# Substitutions in a minibinder against a thioesterase family protein

The target was a thioesterase family protein from Pseudomonadota.

Target sequence: MTIDAPLCLYRTAVKPEWLDYNGHMNEAYYVLIFSKSTDEFMDYAGQDADYRERTNTSIYTLETHVMYLQEVSEGEAVRVETQLLGFDAKRYRLFHHMYHEGTGDLLATGEHMLVHVDMSGPKSAPFPDALMEKLAAIRAAHANLPLPKQAGRSISLPGERA

Starting binder: GRLRDSPLVVRRRPDDGAGALLAIIESRDSEEAEQWARAAREILETSPQNYRIVLKYTDEAGRIRYLDVNRDVTYPSEPDWAQ

In silico complex, binder last:
Amino acid sequence: MTIDAPLCLYRTAVKPEWLDYNGHMNEAYYVLIFSKSTDEFMDYAGQDADYRERTNTSIYTLETHVMYLQEVSEGEAVRVETQLLGFDAKRYRLFHHMYHEGTGDLLATGEHMLVHVDMSGPKSAPFPDALMEKLAAIRAAHANLPLPKQAGRSISLPGERA
Amino acid sequence: GRLRDSPLVVRRRPDDGAGALLAIIESRDSEEAEQWARAAREILETSPQNYRIVLKYTDEAGRIRYLDVNRDVTYPSEPDWAQ
């Protein structure tokens, strides 16, 4: 089976209730769109509702970094591309690119670290072998994608990085 | 090239057993906090993740407020469970 590189698991159009006072999508709804895109990745990777209930597990977001690059207005269509940057025994790192569907412009980026959690603790727990195999297949399909230039950046003023 | 550099602060509650996920989202004023609250409520309704979301903002009187989005309750100081 072919795994798309990158994945494109979520599309939407900007709703009127998402607008700020100047008629552009408020930054909170960029975060909402990325949250929905992460949820779609969880389902794609095999961490769907049935898996979570059967195993008493959850997924926790440990860290999120969002960069807001361009405004978008009511009724404009957007799509999210998702790249698996890496994973280990119990965590994975996702990168989302939000594009304007009509122009192809990059609107925002999101970088997210997530951890697998056994809810009986709760505490972090390794992925079972079946999920490790799915993550490995996705990672292999994404291996030739470039690392996004925004990946791994800290929030700082230009002078503070030195 | 950036529209805005406001940080989204996501942190786990200090551990008494690996706890529920906590996110504190800092907003500049009440209007921005309301927009975040609406988006946060939709996240809470639809996400399989166990979020606990607190918005920190400055109200019209210049006072720091903390909105517990899950319970729709506002506090004048950071809730004990969020520390």

All structures were computed rather than measured, as was every judgment of whether binding rose, fell or held steady.

## The binder's N-terminal loop and first strand

S6R was predicted to stabilize the complex greatly and became the template. The model could not place the starting binder reliably on the target, so there were no earlier contacts to compare. The new arginine, in a binder loop, had no consistent partner on the target, leaving the gain unexplained.

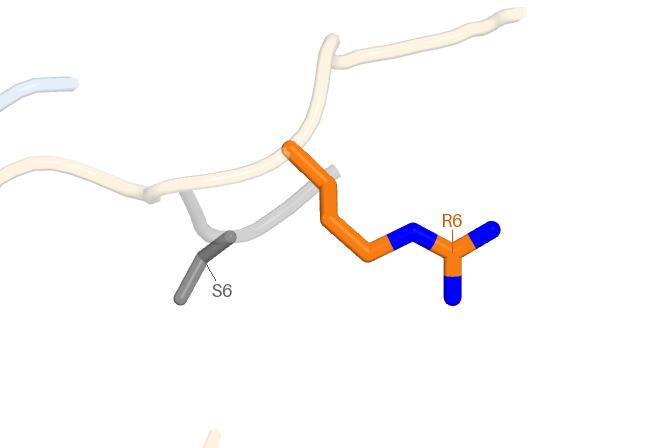
S6R, with the old binder overlaid on the new pose and no target residue near enough to draw; close-ups show old side chains in gray, new ones in orange and target residues in blue. Only one of the repeated predictions is pictured each time, with dashes for its possible hydrogen bonds; the discussion ignores those that don't recur across predictions.

R12F, in the binder's first strand, was predicted to bind more tightly and was carried forward. The phenylalanine kept the arginine's packing and backbone hydrogen bond with target L62 and added contact with T61. Binder G19 and L21 also engaged target Y60, and binder Q49 reached target I59. An aromatic ring probably suited this uncharged patch better than a charged side chain.

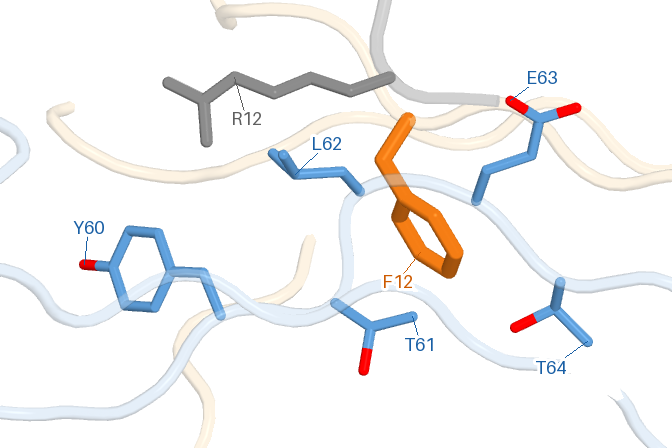
R12F beside target Y60, T61, L62, E63 and T64.

L3A left predicted binding essentially unchanged and was not adopted. In the N-terminal loop, the leucine had rested against target Y68 and E71, whereas the alanine lay against Q70 and E71. This position apparently did not require a large hydrophobic side chain.

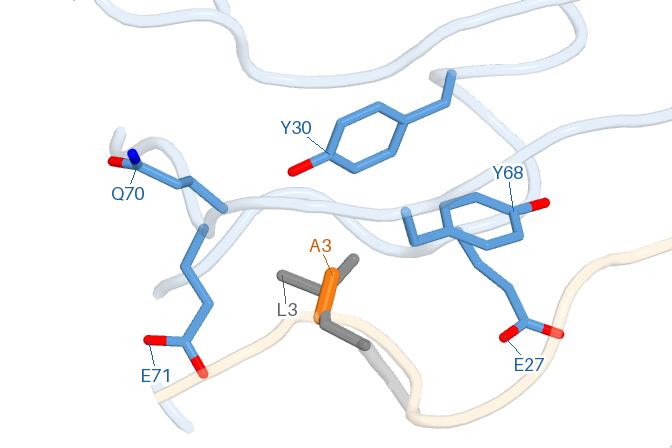
L3A with target E27, Y30, Y68, Q70 and E71.

## Contacts along the target's strands and helices

N50V, in the binder's third strand, made binding much less likely, by the model. The asparagine had lain against target Y60, but the valine only grazed S35. Binder Q49 and Y51 lost their hydrogen bonds to target T61, while binder S47 and Q49 bonded to target S35 instead. The branched, nonpolar side chain seemed to displace this whole segment from the target strand.

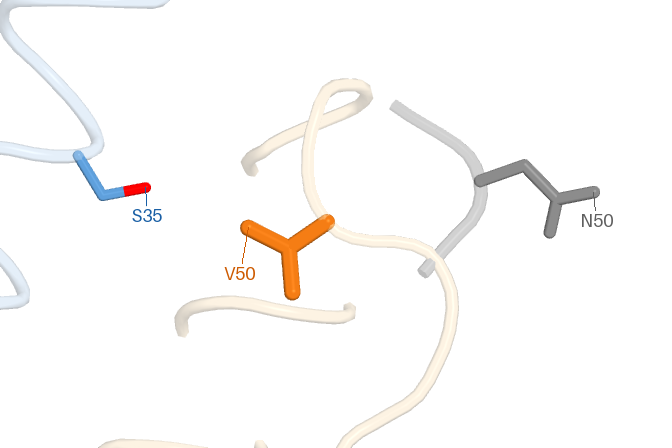
N50V near target S35, with the old binder overlaid on the new pose.

I43V was predicted to destabilize the complex severely. From the binder's helix, the isoleucine had reached both L32 and S35 on a target helix, while the valine reached only L32. Removing a single methylene group probably loosened a close fit, and new contacts from binder E31 and Q35 did not compensate.

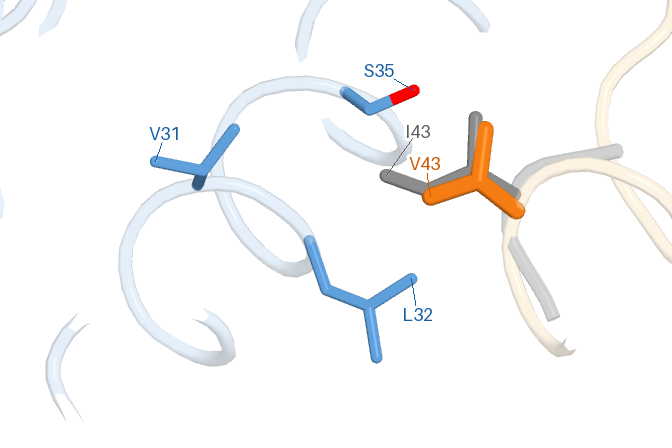
I43V facing target V31, L32 and S35.

The R11F variant was predicted to bind far more weakly. The arginine, in the binder's first strand, had formed a salt bridge with target E63, whereas the phenylalanine merely brushed L62 and E63. Binder G19 and L21 also lost hold of target Y60. The exposed carboxylate of E63 likely called for a positively charged partner.

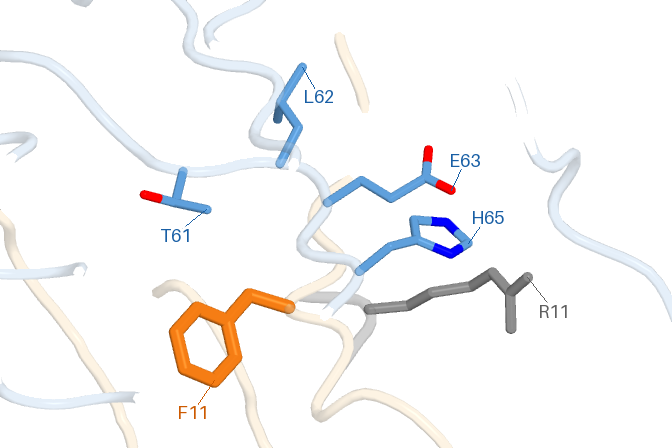
R11F alongside target T61, L62, E63 and H65.

With L8A, predicted binding weakened sharply. The leucine, in the same binder strand, had made a backbone hydrogen bond with target V66 and nestled against Y68. The alanine lost both and kept only a marginal contact with T64. Since alanine can make the same backbone bond, the larger side chain probably helped hold the paired strands in place.

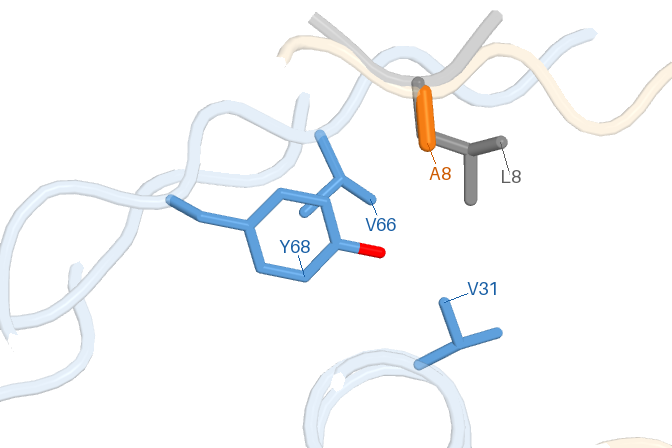
L8A with target V31, V66 and Y68.

By the model, P48A was much less likely to bind. This binder loop proline had contacted target D39, M42 and R52, and had a backbone hydrogen bond to S58. The alanine retained M42 and made a backbone bond to D39, but lost R52 and S58. The proline ring may have both filled the site and fixed the shape of the loop.

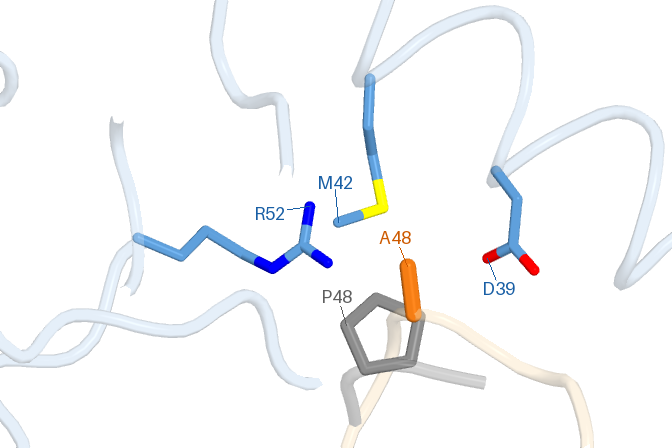
P48A among target D39, M42 and R52.

R11L was predicted to destabilize the complex, though less severely than R11F. The leucine likewise gave up the salt bridge and only skimmed target L62 and E63, and binder G19 again lost its hydrogen bond to target Y60. The failure of both an aliphatic and an aromatic replacement suggested that the arginine's charge mattered.

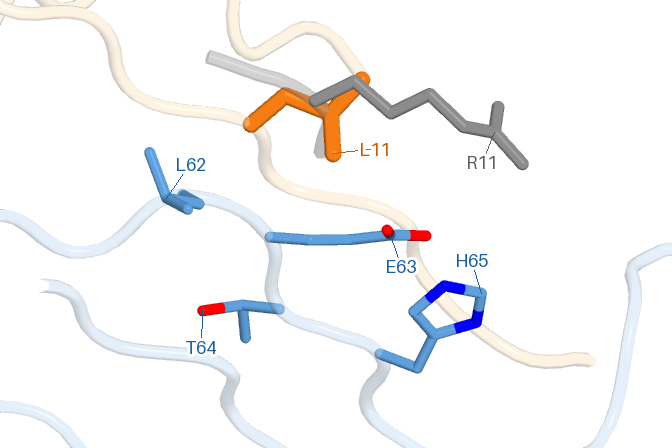
R11L alongside target L62, E63, T64 and H65.

R38P brought a large predicted loss of stability to the complex. Both arginine and proline made only glancing contact with target Y29, but position 38 lay in the binder's helix, where proline cannot donate the usual backbone hydrogen bond. Distortion of the helix was therefore a plausible cause. Consistent with this, nearby binder Q35 lost its bond to the backbone of target L19 and exchanged packing against N26 for a hydrogen bond.

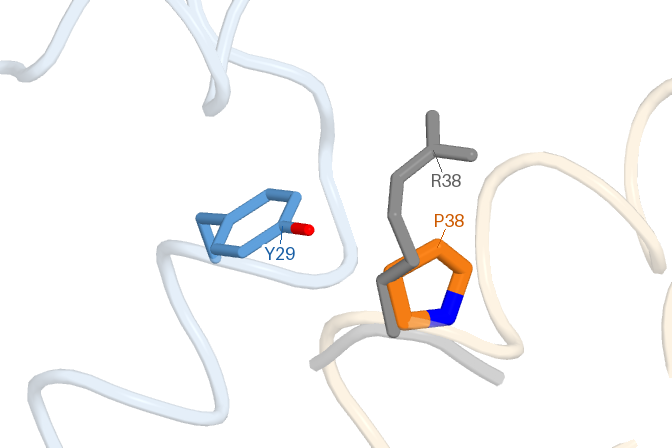
R38P near target Y29.

Tighter binding was predicted for V10I, which became the new template. Valine and isoleucine made the same backbone hydrogen bond from the binder's first strand to target T64. Isoleucine retains the branching that favors strands and may have filled space slightly better, but no new contact accounted for the gain.

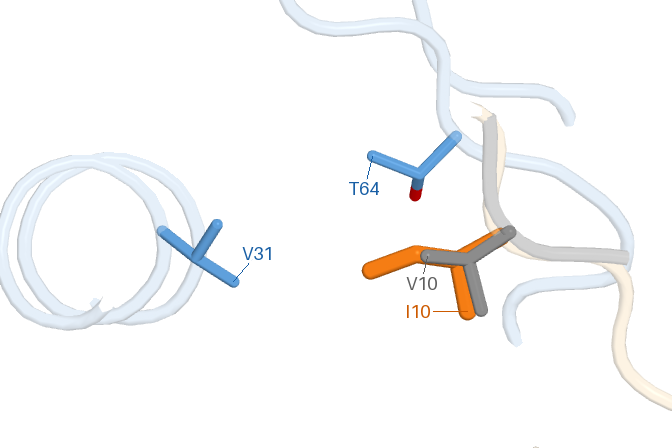
V10I with target V31 and T64.

## Around the target's Y21, E27 and Y68

R6E had no appreciable effect on predicted binding, and the template kept its arginine. That loop residue had only grazed target M67, and the glutamate found no lasting partner. Tolerance of a charge reversal suggested that the earlier benefit of S6R did not depend on positive charge.

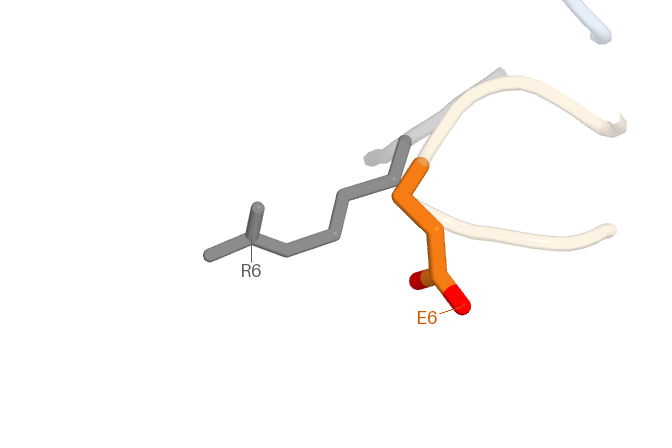
R6E, with no target residue near enough to draw.

L8M was predicted to bind more weakly. The methionine preserved both the backbone hydrogen bond to target V66 and the contact with Y68, while the salt bridge to target E27 passed from binder R4 to R6. The contacts offered no clear explanation, although the flexible, unbranched chain may have fitted less snugly than leucine.

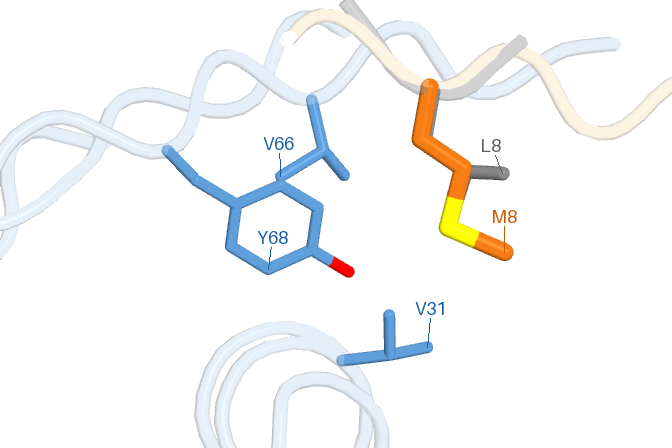
L8M with target V31, V66 and Y68.

E31G was neutral for the predicted stability of the complex and was not retained. The glutamate, in the binder's helix, had lain against target Y21 and hydrogen-bonded to it, whereas the glycine made no persistent contact. That interaction was apparently dispensable, or was offset by new contacts from binder L3 and W36 around target E27.

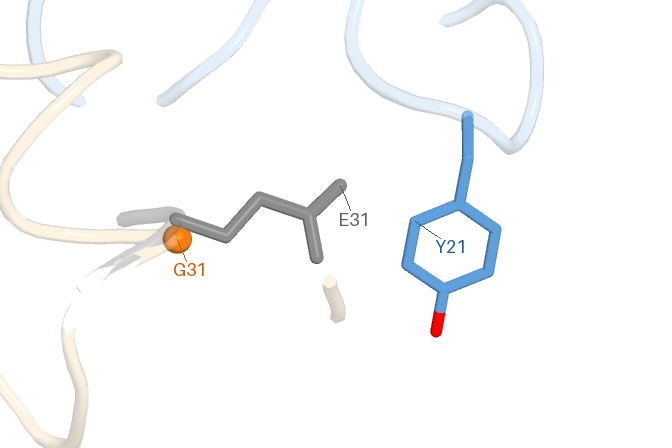
E31G near target Y21.

The model rated W36Y much less likely to bind. From the binder's helix, the tryptophan had covered target A28 and V31. The tyrosine kept A28, touched N26 and E27 and hydrogen-bonded to E27, but lost V31. The added polar bond apparently could not replace the hydrophobic coverage of the larger ring.

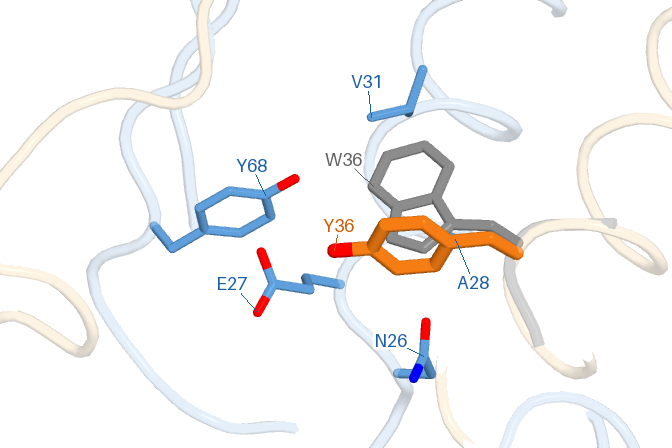
W36Y among target N26, E27, A28, V31 and Y68.

L8H was predicted to destabilize the complex. The histidine kept the backbone bond to target V66 and the contact with Y68, and even added a hydrogen bond to Y68. With alanine and methionine also faring worse than the template, this strand position seemed to favor leucine's particular combination of size, shape and hydrophobicity.

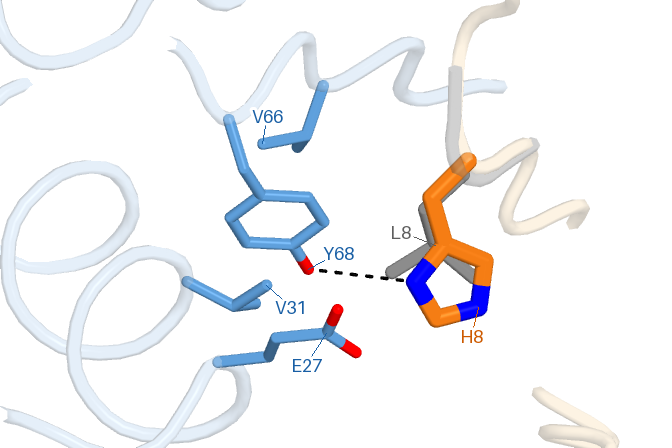
L8H with target E27, V31, V66 and Y68.

E32D, in the binder's helix, was predicted to stabilize the complex and was taken into the template. Both acids sat close to the like charge of target E27, but the shorter aspartate also hydrogen-bonded to N26. Binder R28 gained a salt bridge with target E27, and binder L3 and Q35 gained contacts with target Y30 and Y29, respectively, although binder P48 lost target D39. The new polar pairings probably helped offset the remaining repulsion.

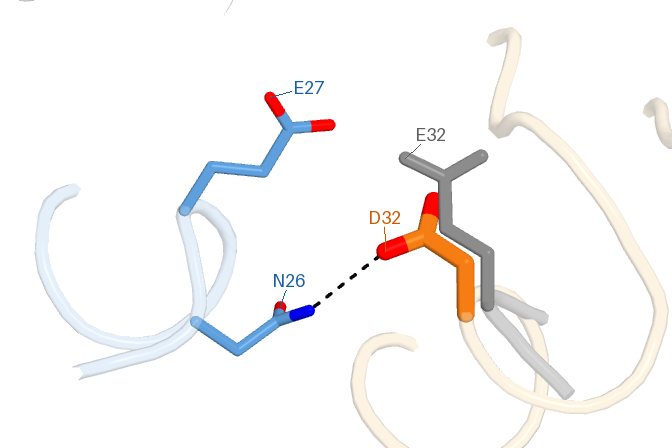
E32D beside target N26 and E27.

Q35M was predicted to bind about as tightly as the template, which stayed as it was. The glutamine, on the binder's helix, had hydrogen-bonded to the backbone of target L19 and rested against N26 and Y29. The methionine kept the latter contacts and traded the hydrogen bond for packing against W18 and L19, apparently an even exchange.

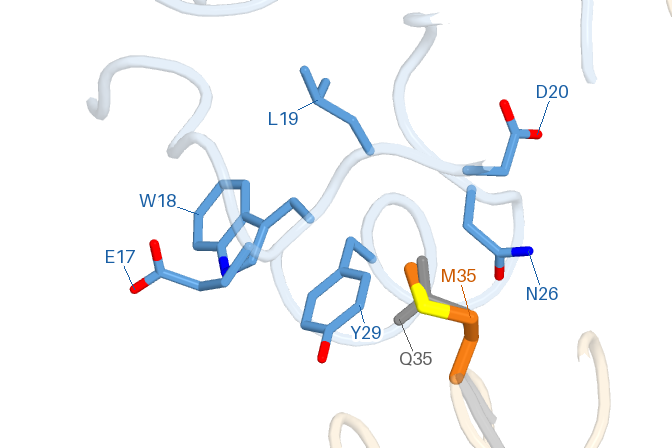
Q35M among target E17, W18, L19, D20, N26 and Y29.

## The resulting interface

The best design combined S6R, V10I, R12F and E32D. It was predicted to bind far more tightly than the starting binder, with a confidently modelled interface.

Final binder: GRLRDRPLVIRFRPDDGAGALLAIIESRDSEDAEQWARAAREILETSPQNYRIVLKYTDEAGRIRYLDVNRDVTYPSEPDWAQ

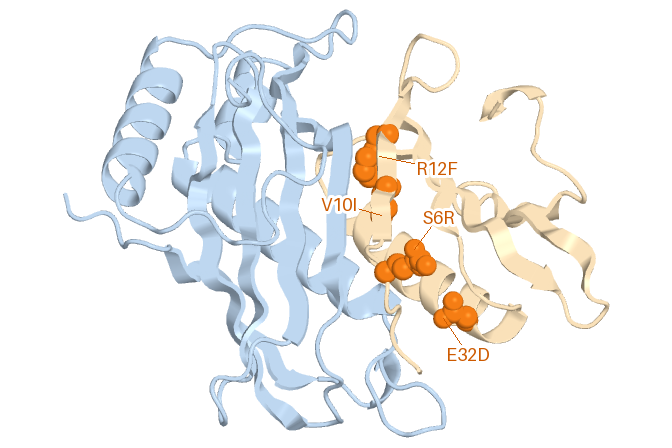
The whole final complex, with the target in pale blue, the binder in pale orange and side chains that differ from the start as orange spheres.

The predictions favored a binder strand paired through its backbone with target L62, T64 and V66. Along that strand, they preferred leucine at binder position 8 against target Y68, isoleucine at 10, a positively charged arginine at 11 opposite target E63, and phenylalanine at 12 against target T61 and L62.

On the binder's helix, they favored large hydrophobic side chains, with W36 over target A28 and V31 and I43 against target L32 and S35, along with the short, acidic D32 bonded to target N26. Beyond the helix, they favored binder P48 against target M42 and R52, and binder N50 against target Y60, flanked by Q49 and Y51 hydrogen-bonding to target T61. Binder positions 3, 31 and 35 tolerated the substitutions tried, and position 6 accepted either charge.

The predictions argued against shrinking the side chains at binder positions 8, 36, 43 and 48, placing a hydrophobic residue opposite target E63, putting valine at binder position 50, or introducing proline within the helix. At binder positions 8 and 36, an extra hydrogen bond did not make up for replacing a well-fitted hydrophobic side chain.